The target is an LpdD-like chaperone-like domain-containing protein from Veillonella: MNSYDEMKVKRYTYGVTPYCIQAIVTFVGQDISVTIGGGNRYHIGAVAIATPSESIINPGKTTITTSVMAVLGHKDDVLAKDAAIKLSRHFNTTVTVSVGVHVDDADILDIEKLLENSKLLVEQIIQN

The starting binder is a nanobody, numbered sequentially rather than by an antibody scheme: QVQLVESGGGLVQAGGSLRLSCAASGRTFSVYSGGWFRQAPGKEREFVAVVGSFVGSTDYAHSVKGRFTISRDNAKNTVYLQMNSLKPEDTAVYYCAVWLEWGGRILPRYWGQGTQVTVSS

Modelled complex:
Amino acid sequence: MNSYDEMKVKRYTYGVTPYCIQAIVTFVGQDISVTIGGGNRYHIGAVAIATPSESIINPGKTTITTSVMAVLGHKDDVLAKDAAIKLSRHFNTTVTVSVGVHVDDADILDIEKLLENSKLLVEQIIQN
Amino acid sequence: QVQLVESGGGLVQAGGSLRLSCAASGRTFSVYSGGWFRQAPGKEREFVAVVGSFVGSTDYAHSVKGRFTISRDNAKNTVYLQMNSLKPEDTAVYYCAVWLEWGGRILPRYWGQGTQVTVSS
């Protein structure tokens, strides 16, 4: 039972400064806790939890139940929610995602790059 | 800069169907939310439908739920609005919009020029 007593950690990085996105993935038994950070200011703007359950309306089909908490003035909630849903669906387990991605004075092109790199980082987690 | 071109509008009898298309150019569309809005003569522009970027979740104005379906095709950079069971009250200019949602802000939306939908009794 010693392997159940150990929380394993994996680290992921995608992109380059100032659009670099990093994730720390902690395995808590079968469940997964993910912290995503990036840009040039560290913070936590939102946290989401997602868990699979069998659909009551469509038996045999999986639905993903989610909850999201956002920090006032920080709006990483869409990324946190979407990453949690995607990872929970793929790994078929409970996933938490904490997100803080920020670039000072970001224009629309900066935001596009941050979102693109965040999506690709999540895909990297799925494939490794 | 993102440019949007709507198509598919026209004249249709009540109870009929139309499918609107909105083609986006020049950018990675897959990270944008997309939506449809409409403006009838003498009224303010109102929300019709939205589809999200990552997981593709949708939402609708109450007046169109069950009749309209929004969808997206990221390979073609296109947002669609399937409009069924059309009513004269659906007569409006329909505008496509795309935007990023970040930091609690809806960043400036990019708008199409609009396409006229006219539903006759």

The target site is mostly helical. Hydrophobic residues such as Leu79, Ile108, Ile111 and Leu115 lie among charged ones, including Asp82, Arg89, Glu112 and Lys119. Every structure and effect on binding described here is computed, not measured.

## Mutant 1

What do Y32L in CDR1 and G104A in CDR3 do to the starting nanobody?

Result: The pair is predicted to be deleterious. Binder Tyr32 originally packs against and hydrogen-bonds to target Glu112, while Gly104 grazes target Lys75. Leucine cannot make that bond, a possible cause, but the mutant cannot be placed reliably.

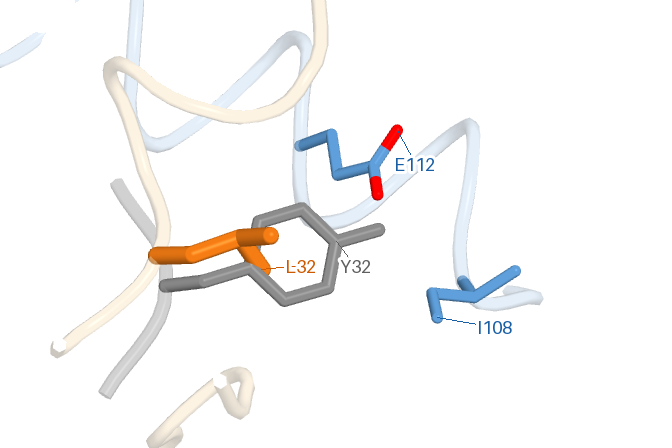
Y32L is shown near target Ile108 and Glu112, with the old side chain gray, the new orange and target residues blue. In every panel, a dashed line is a polar contact in that particular model; a bond that most other predictions lack is treated as absent in the text.

## Mutant 2

How does F54I in CDR2 fare with L107Y in CDR3?

Result: It comes out behind the start in the prediction. Beforehand, binder Phe54 rests on target Leu79, Asp82 and Lys119, and binder Leu107 on target Ile111. Either new shape may fit poorly, though the new contacts are uncertain.

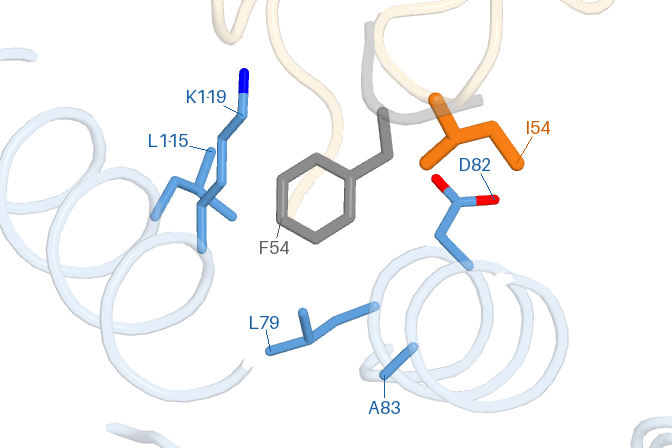
F54I is laid onto the earlier pose beside target Leu79, Asp82 and Lys119.

## Mutant 3

What about Y32F alone?

Result: The calculation disfavors it. No trustworthy pose emerges, but the replacement removes only a hydroxyl, suggesting that binder Tyr32's hydrogen bond to target Glu112 matters.

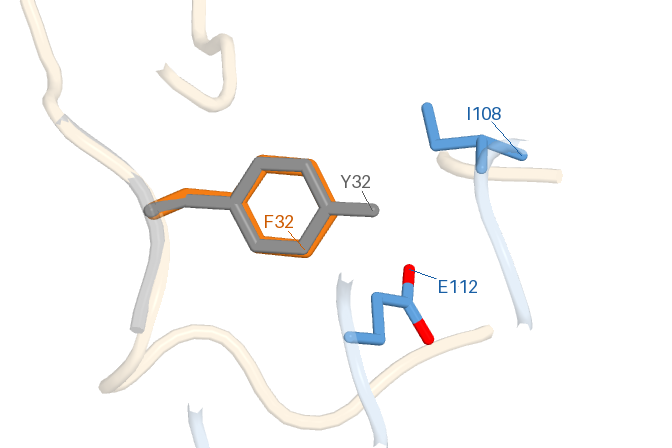
Y32F is overlaid on the earlier pose near target Ile108 and Glu112.

## Mutant 4

What happens when W99F and W102F shrink two CDR3 rings?

Result: The change is predicted to be about neutral. Binder position 99 has no stable target contact either way. Binder Phe102 keeps target Ile111 but loses Val101 and Leu115, so the larger ring's reach appears dispensable.

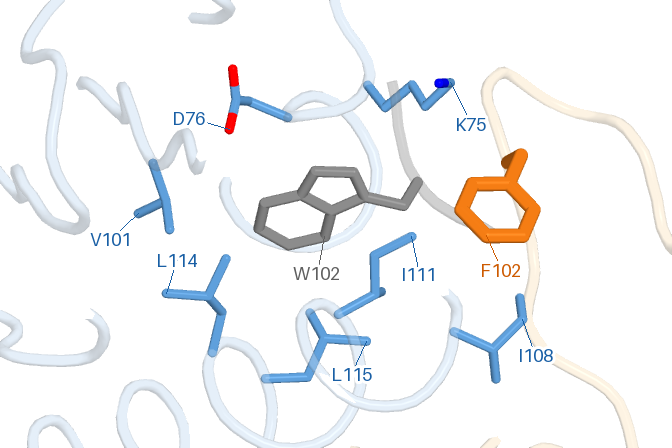
W102F is shown with target Val101, Ile111 and Leu115.

## Mutant 5

What follows from adding acids, S57D in CDR2 and P108E in CDR3?

Result: This mutant comes out ahead in the prediction and becomes the current lead. Neither original residue holds a steady contact. Now binder Asp57 forms a salt bridge with target Lys81, and binder Glu108 takes over from Tyr110 against target Ile108. Charge pairing, packing or both may contribute.

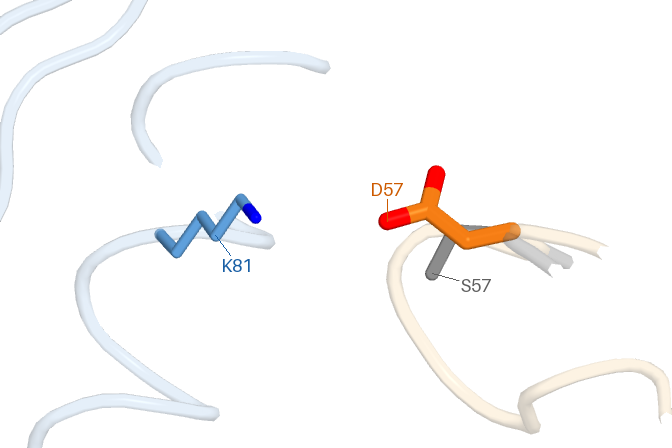
S57D is shown with target Lys81.

## Mutant 6

How does CDR3 respond to the polar replacements L100H and W102Q?

Result: They are strongly disfavored by the calculation. In the current lead, binder Leu100 touches target Ile108 and Ile111, while binder Trp102 meets target Lys75, Leu79, Ile111 and Leu115. Burying polar groups on this largely greasy surface may be costly, though no dependable pose confirms it.

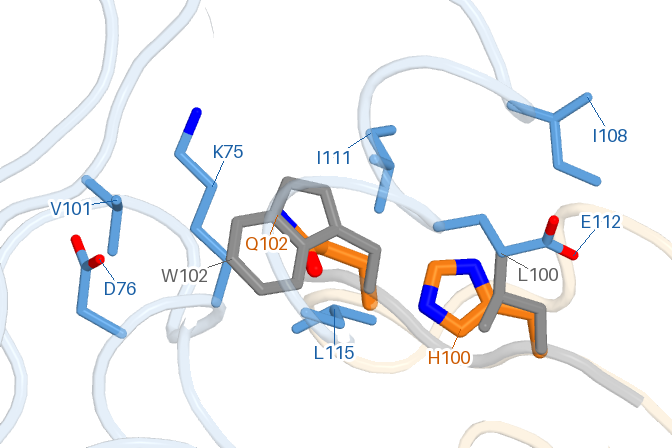
L100H and W102Q are laid onto the earlier pose near target Ile108, Ile111 and Leu115.

## Mutant 7

What does an added hydroxyl do in F54Y?

Result: It is predicted to destabilize the complex. Binder Phe54 nestles among target Val78, Leu79, Asp82, Leu115 and Lys119. The tyrosine's placement is uncertain, but its hydroxyl may crowd this spot or shed water without finding a partner.

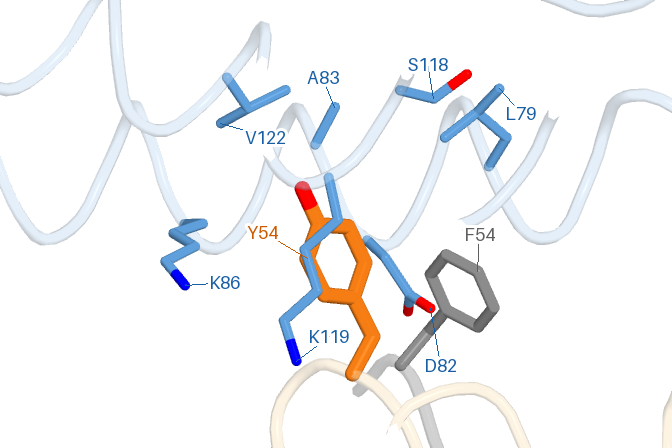
F54Y is shown among target Leu79, Asp82 and Lys119.

## Mutant 8

And if F54L and L100V supply smaller hydrophobic side chains?

Result: The mutant falls far behind in the prediction. Both replacements trim binder residues that cover hydrophobic target surface, around Leu79 and Ile111 respectively. Lost packing is plausible, but the new arrangement is unresolved and neither replacement can be singled out.

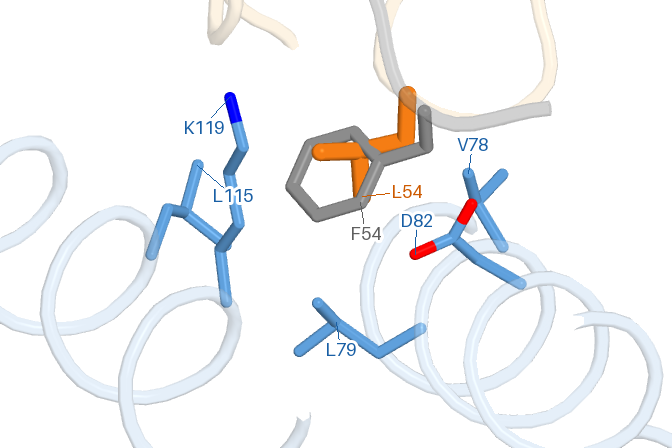
F54L is shown with target Val78, Leu79 and Leu115.

## Mutant 9

Where do Y32D and E108W leave the design?

Result: They are predicted to be highly deleterious. Aspartate puts a negative charge where binder Tyr32 bonds to target Glu112, inviting repulsion. Tryptophan adds bulk where binder Glu108 meets target Ile108. Without a credible pose, both explanations remain inferences.

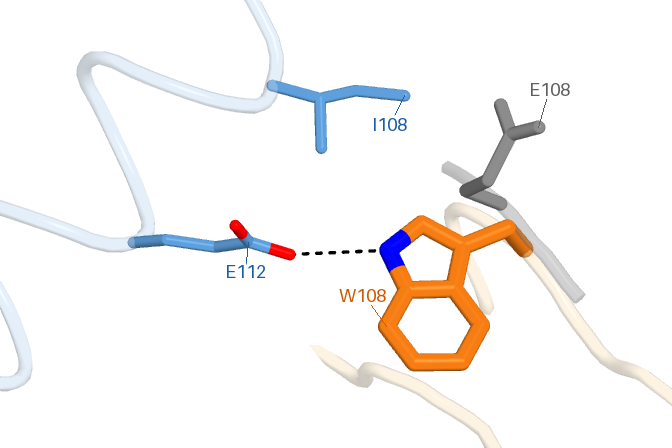
E108W is shown beside target Ile108 and Glu112.

## Mutant 10

What is the effect of removing a CDR1 charge with R27L?

Result: The calculation favors it, making this the current lead. Binder Arg27's salt bridge to target Glu112 disappears, and Leu27 only brushes that residue, while binder Val31 gains packing against it. The loop may settle better, but the contacts do not clearly explain the gain.

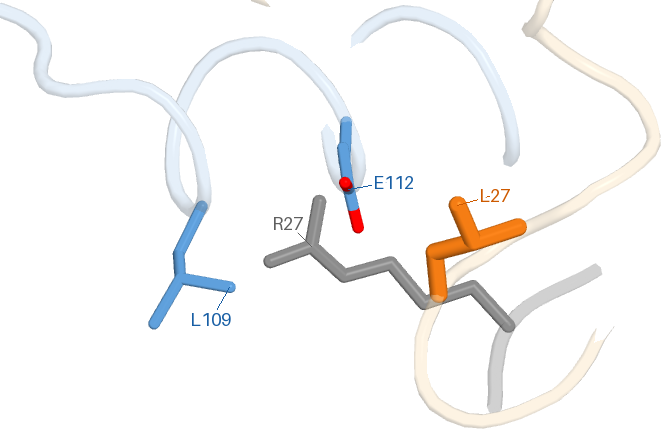
R27L is shown near target Leu109 and Glu112.

## Mutant 11

How do V55T in CDR2 and L107V in CDR3 compare with the current lead?

Result: They are predicted to stabilize the complex, and both are kept. Binder Thr55 retains target Asp82 and Ile85 but leaves Lys81, and binder Val107 stays on target Ile108. Binder Phe54 trades target Val78 and Leu115 for Ala83 and Lys86, with a backbone hydrogen bond to the latter. The benefit may therefore come through a neighbor.

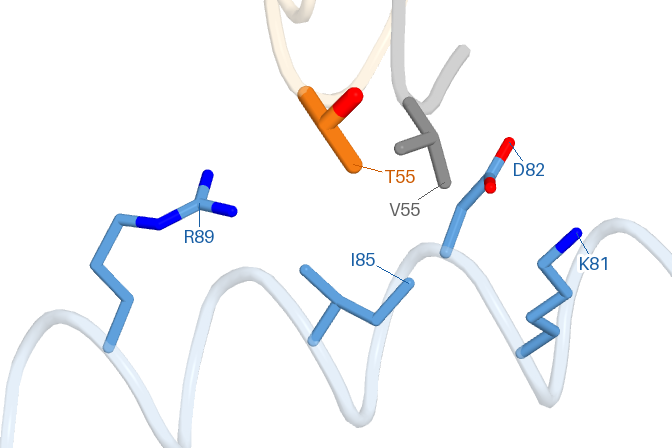
V55T is shown with target Lys81, Asp82, Ile85 and Arg89.

## Mutant 12

What comes of G52N in CDR2 together with E108A?

Result: The pair is predicted to be beneficial and joins the current lead. Binder Asn52 skims target Asp82, where glycine has no lasting contact. Binder Ala108 still meets target Ile108, so that contact needs no acid. These small differences leave the cause unclear.

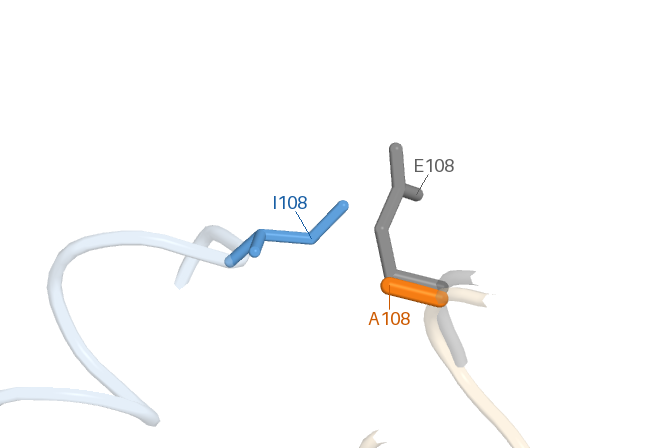
E108A is shown against target Ile108.

## Mutant 13

What if L27R and V107L restore two starting residues?

Result: The mutant comes out behind in the prediction. Binder Arg27 regains its salt bridge to target Glu112, and binder Leu107 leans on target Ile111. However, Glu112 loses a hydrogen bond from binder Thr28 and packing from Val31. Arginine may displace more useful CDR1 contacts, consistent with the R27L result.

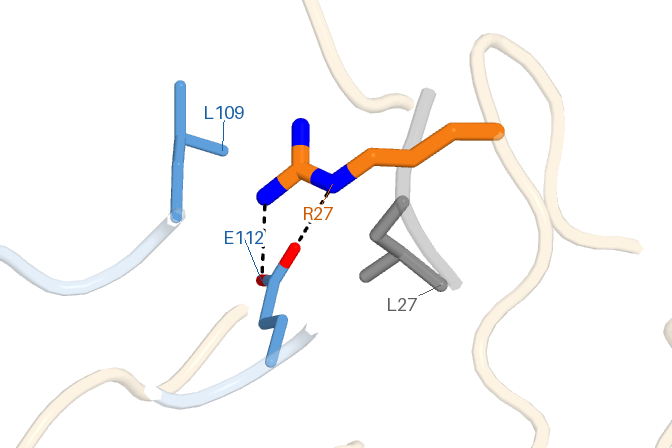
L27R is shown beside target Leu109 and Glu112.

## Mutant 14

What happens when W102G deletes a whole side chain?

Result: The prediction is roughly unchanged, and the current lead keeps tryptophan. Its packing on target Lys75, Ile111, Leu114 and Leu115 is lost in the mutant. New hydrogen bonds may compensate, linking binder Thr28, Asn52 and Gly103 to target Glu112, Asp82 and Asp77 respectively.

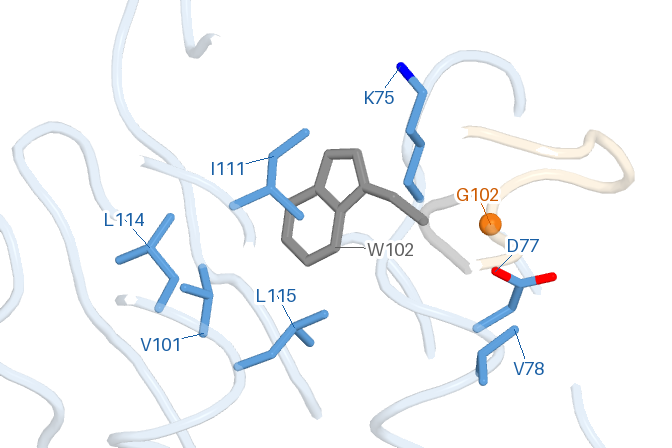
W102G is shown with target Lys75, Asp77, Ile111 and Leu115.

## Mutant 15

How does CDR1 take S30V combined with Y32F?

Result: The pair is predicted to destabilize the complex greatly. Binder Val30 preserves the backbone hydrogen bond to target Lys119, while binder Phe32 still touches target Glu112 but cannot bond to it. Binder Thr55 also loses its backbone bond to target Arg89. The missing tyrosine hydroxyl probably contributes, as with Y32F alone, though S30V may add to the cost.

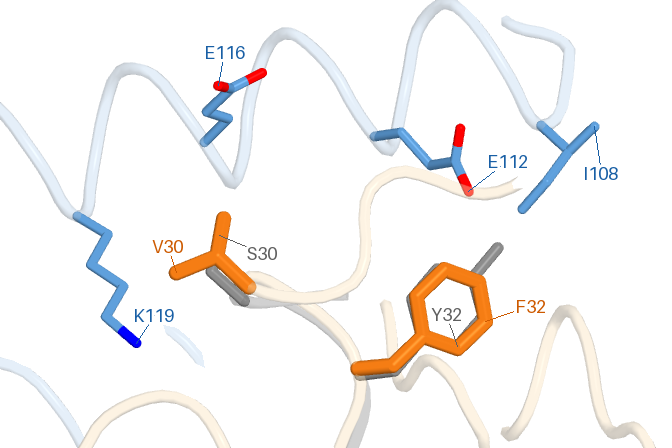
Y32F and S30V are shown near target Glu112, Glu116 and Lys119.

## What this target wants

The best design is mutant 12, far ahead of the start in the prediction, with a confidently modelled interface. It carries R27L, G52N, V55T, S57D, L107V and P108A: QVQLVESGGGLVQAGGSLRLSCAASGLTFSVYSGGWFRQAPGKEREFVAVVNSFTGDTDYAHSVKGRFTISRDNAKNTVYLQMNSLKPEDTAVYYCAVWLEWGGRIVARYWGQGTQVTVSS

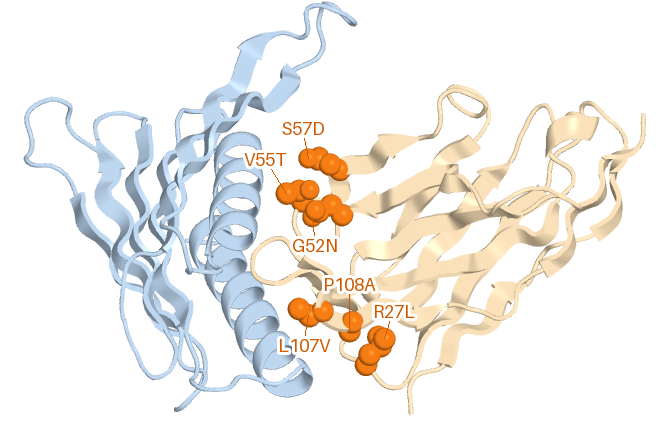
The final complex shows the target pale blue, the binder pale orange and side chains that differ from the start as orange spheres.

The predictions favor two specific aromatics on the binder: Tyr32, whose hydroxyl can bond to target Glu112, and Phe54, whose plain ring lies among target Leu79, Ala83 and Val122. They also favor leucine over arginine at binder position 27, leaving target Glu112 to binder Thr28, Val31 and Tyr32.

Evidence from paired replacements is less direct. It supports keeping hydrophobic binder Leu100 against target Ile111 and Leu115, with small side chains at binder positions 107 and 108. It also supports polar Asn52, Thr55 and Asp57 in CDR2, where the acid ultimately pairs with target Arg89. Binder Trp102, despite its broad contact, can give way to phenylalanine or glycine with little computed change.

The calculations argue against removing the hydroxyl at binder position 32, adding one at 54, shrinking 54 and 100 together, or making 100 and 102 both polar.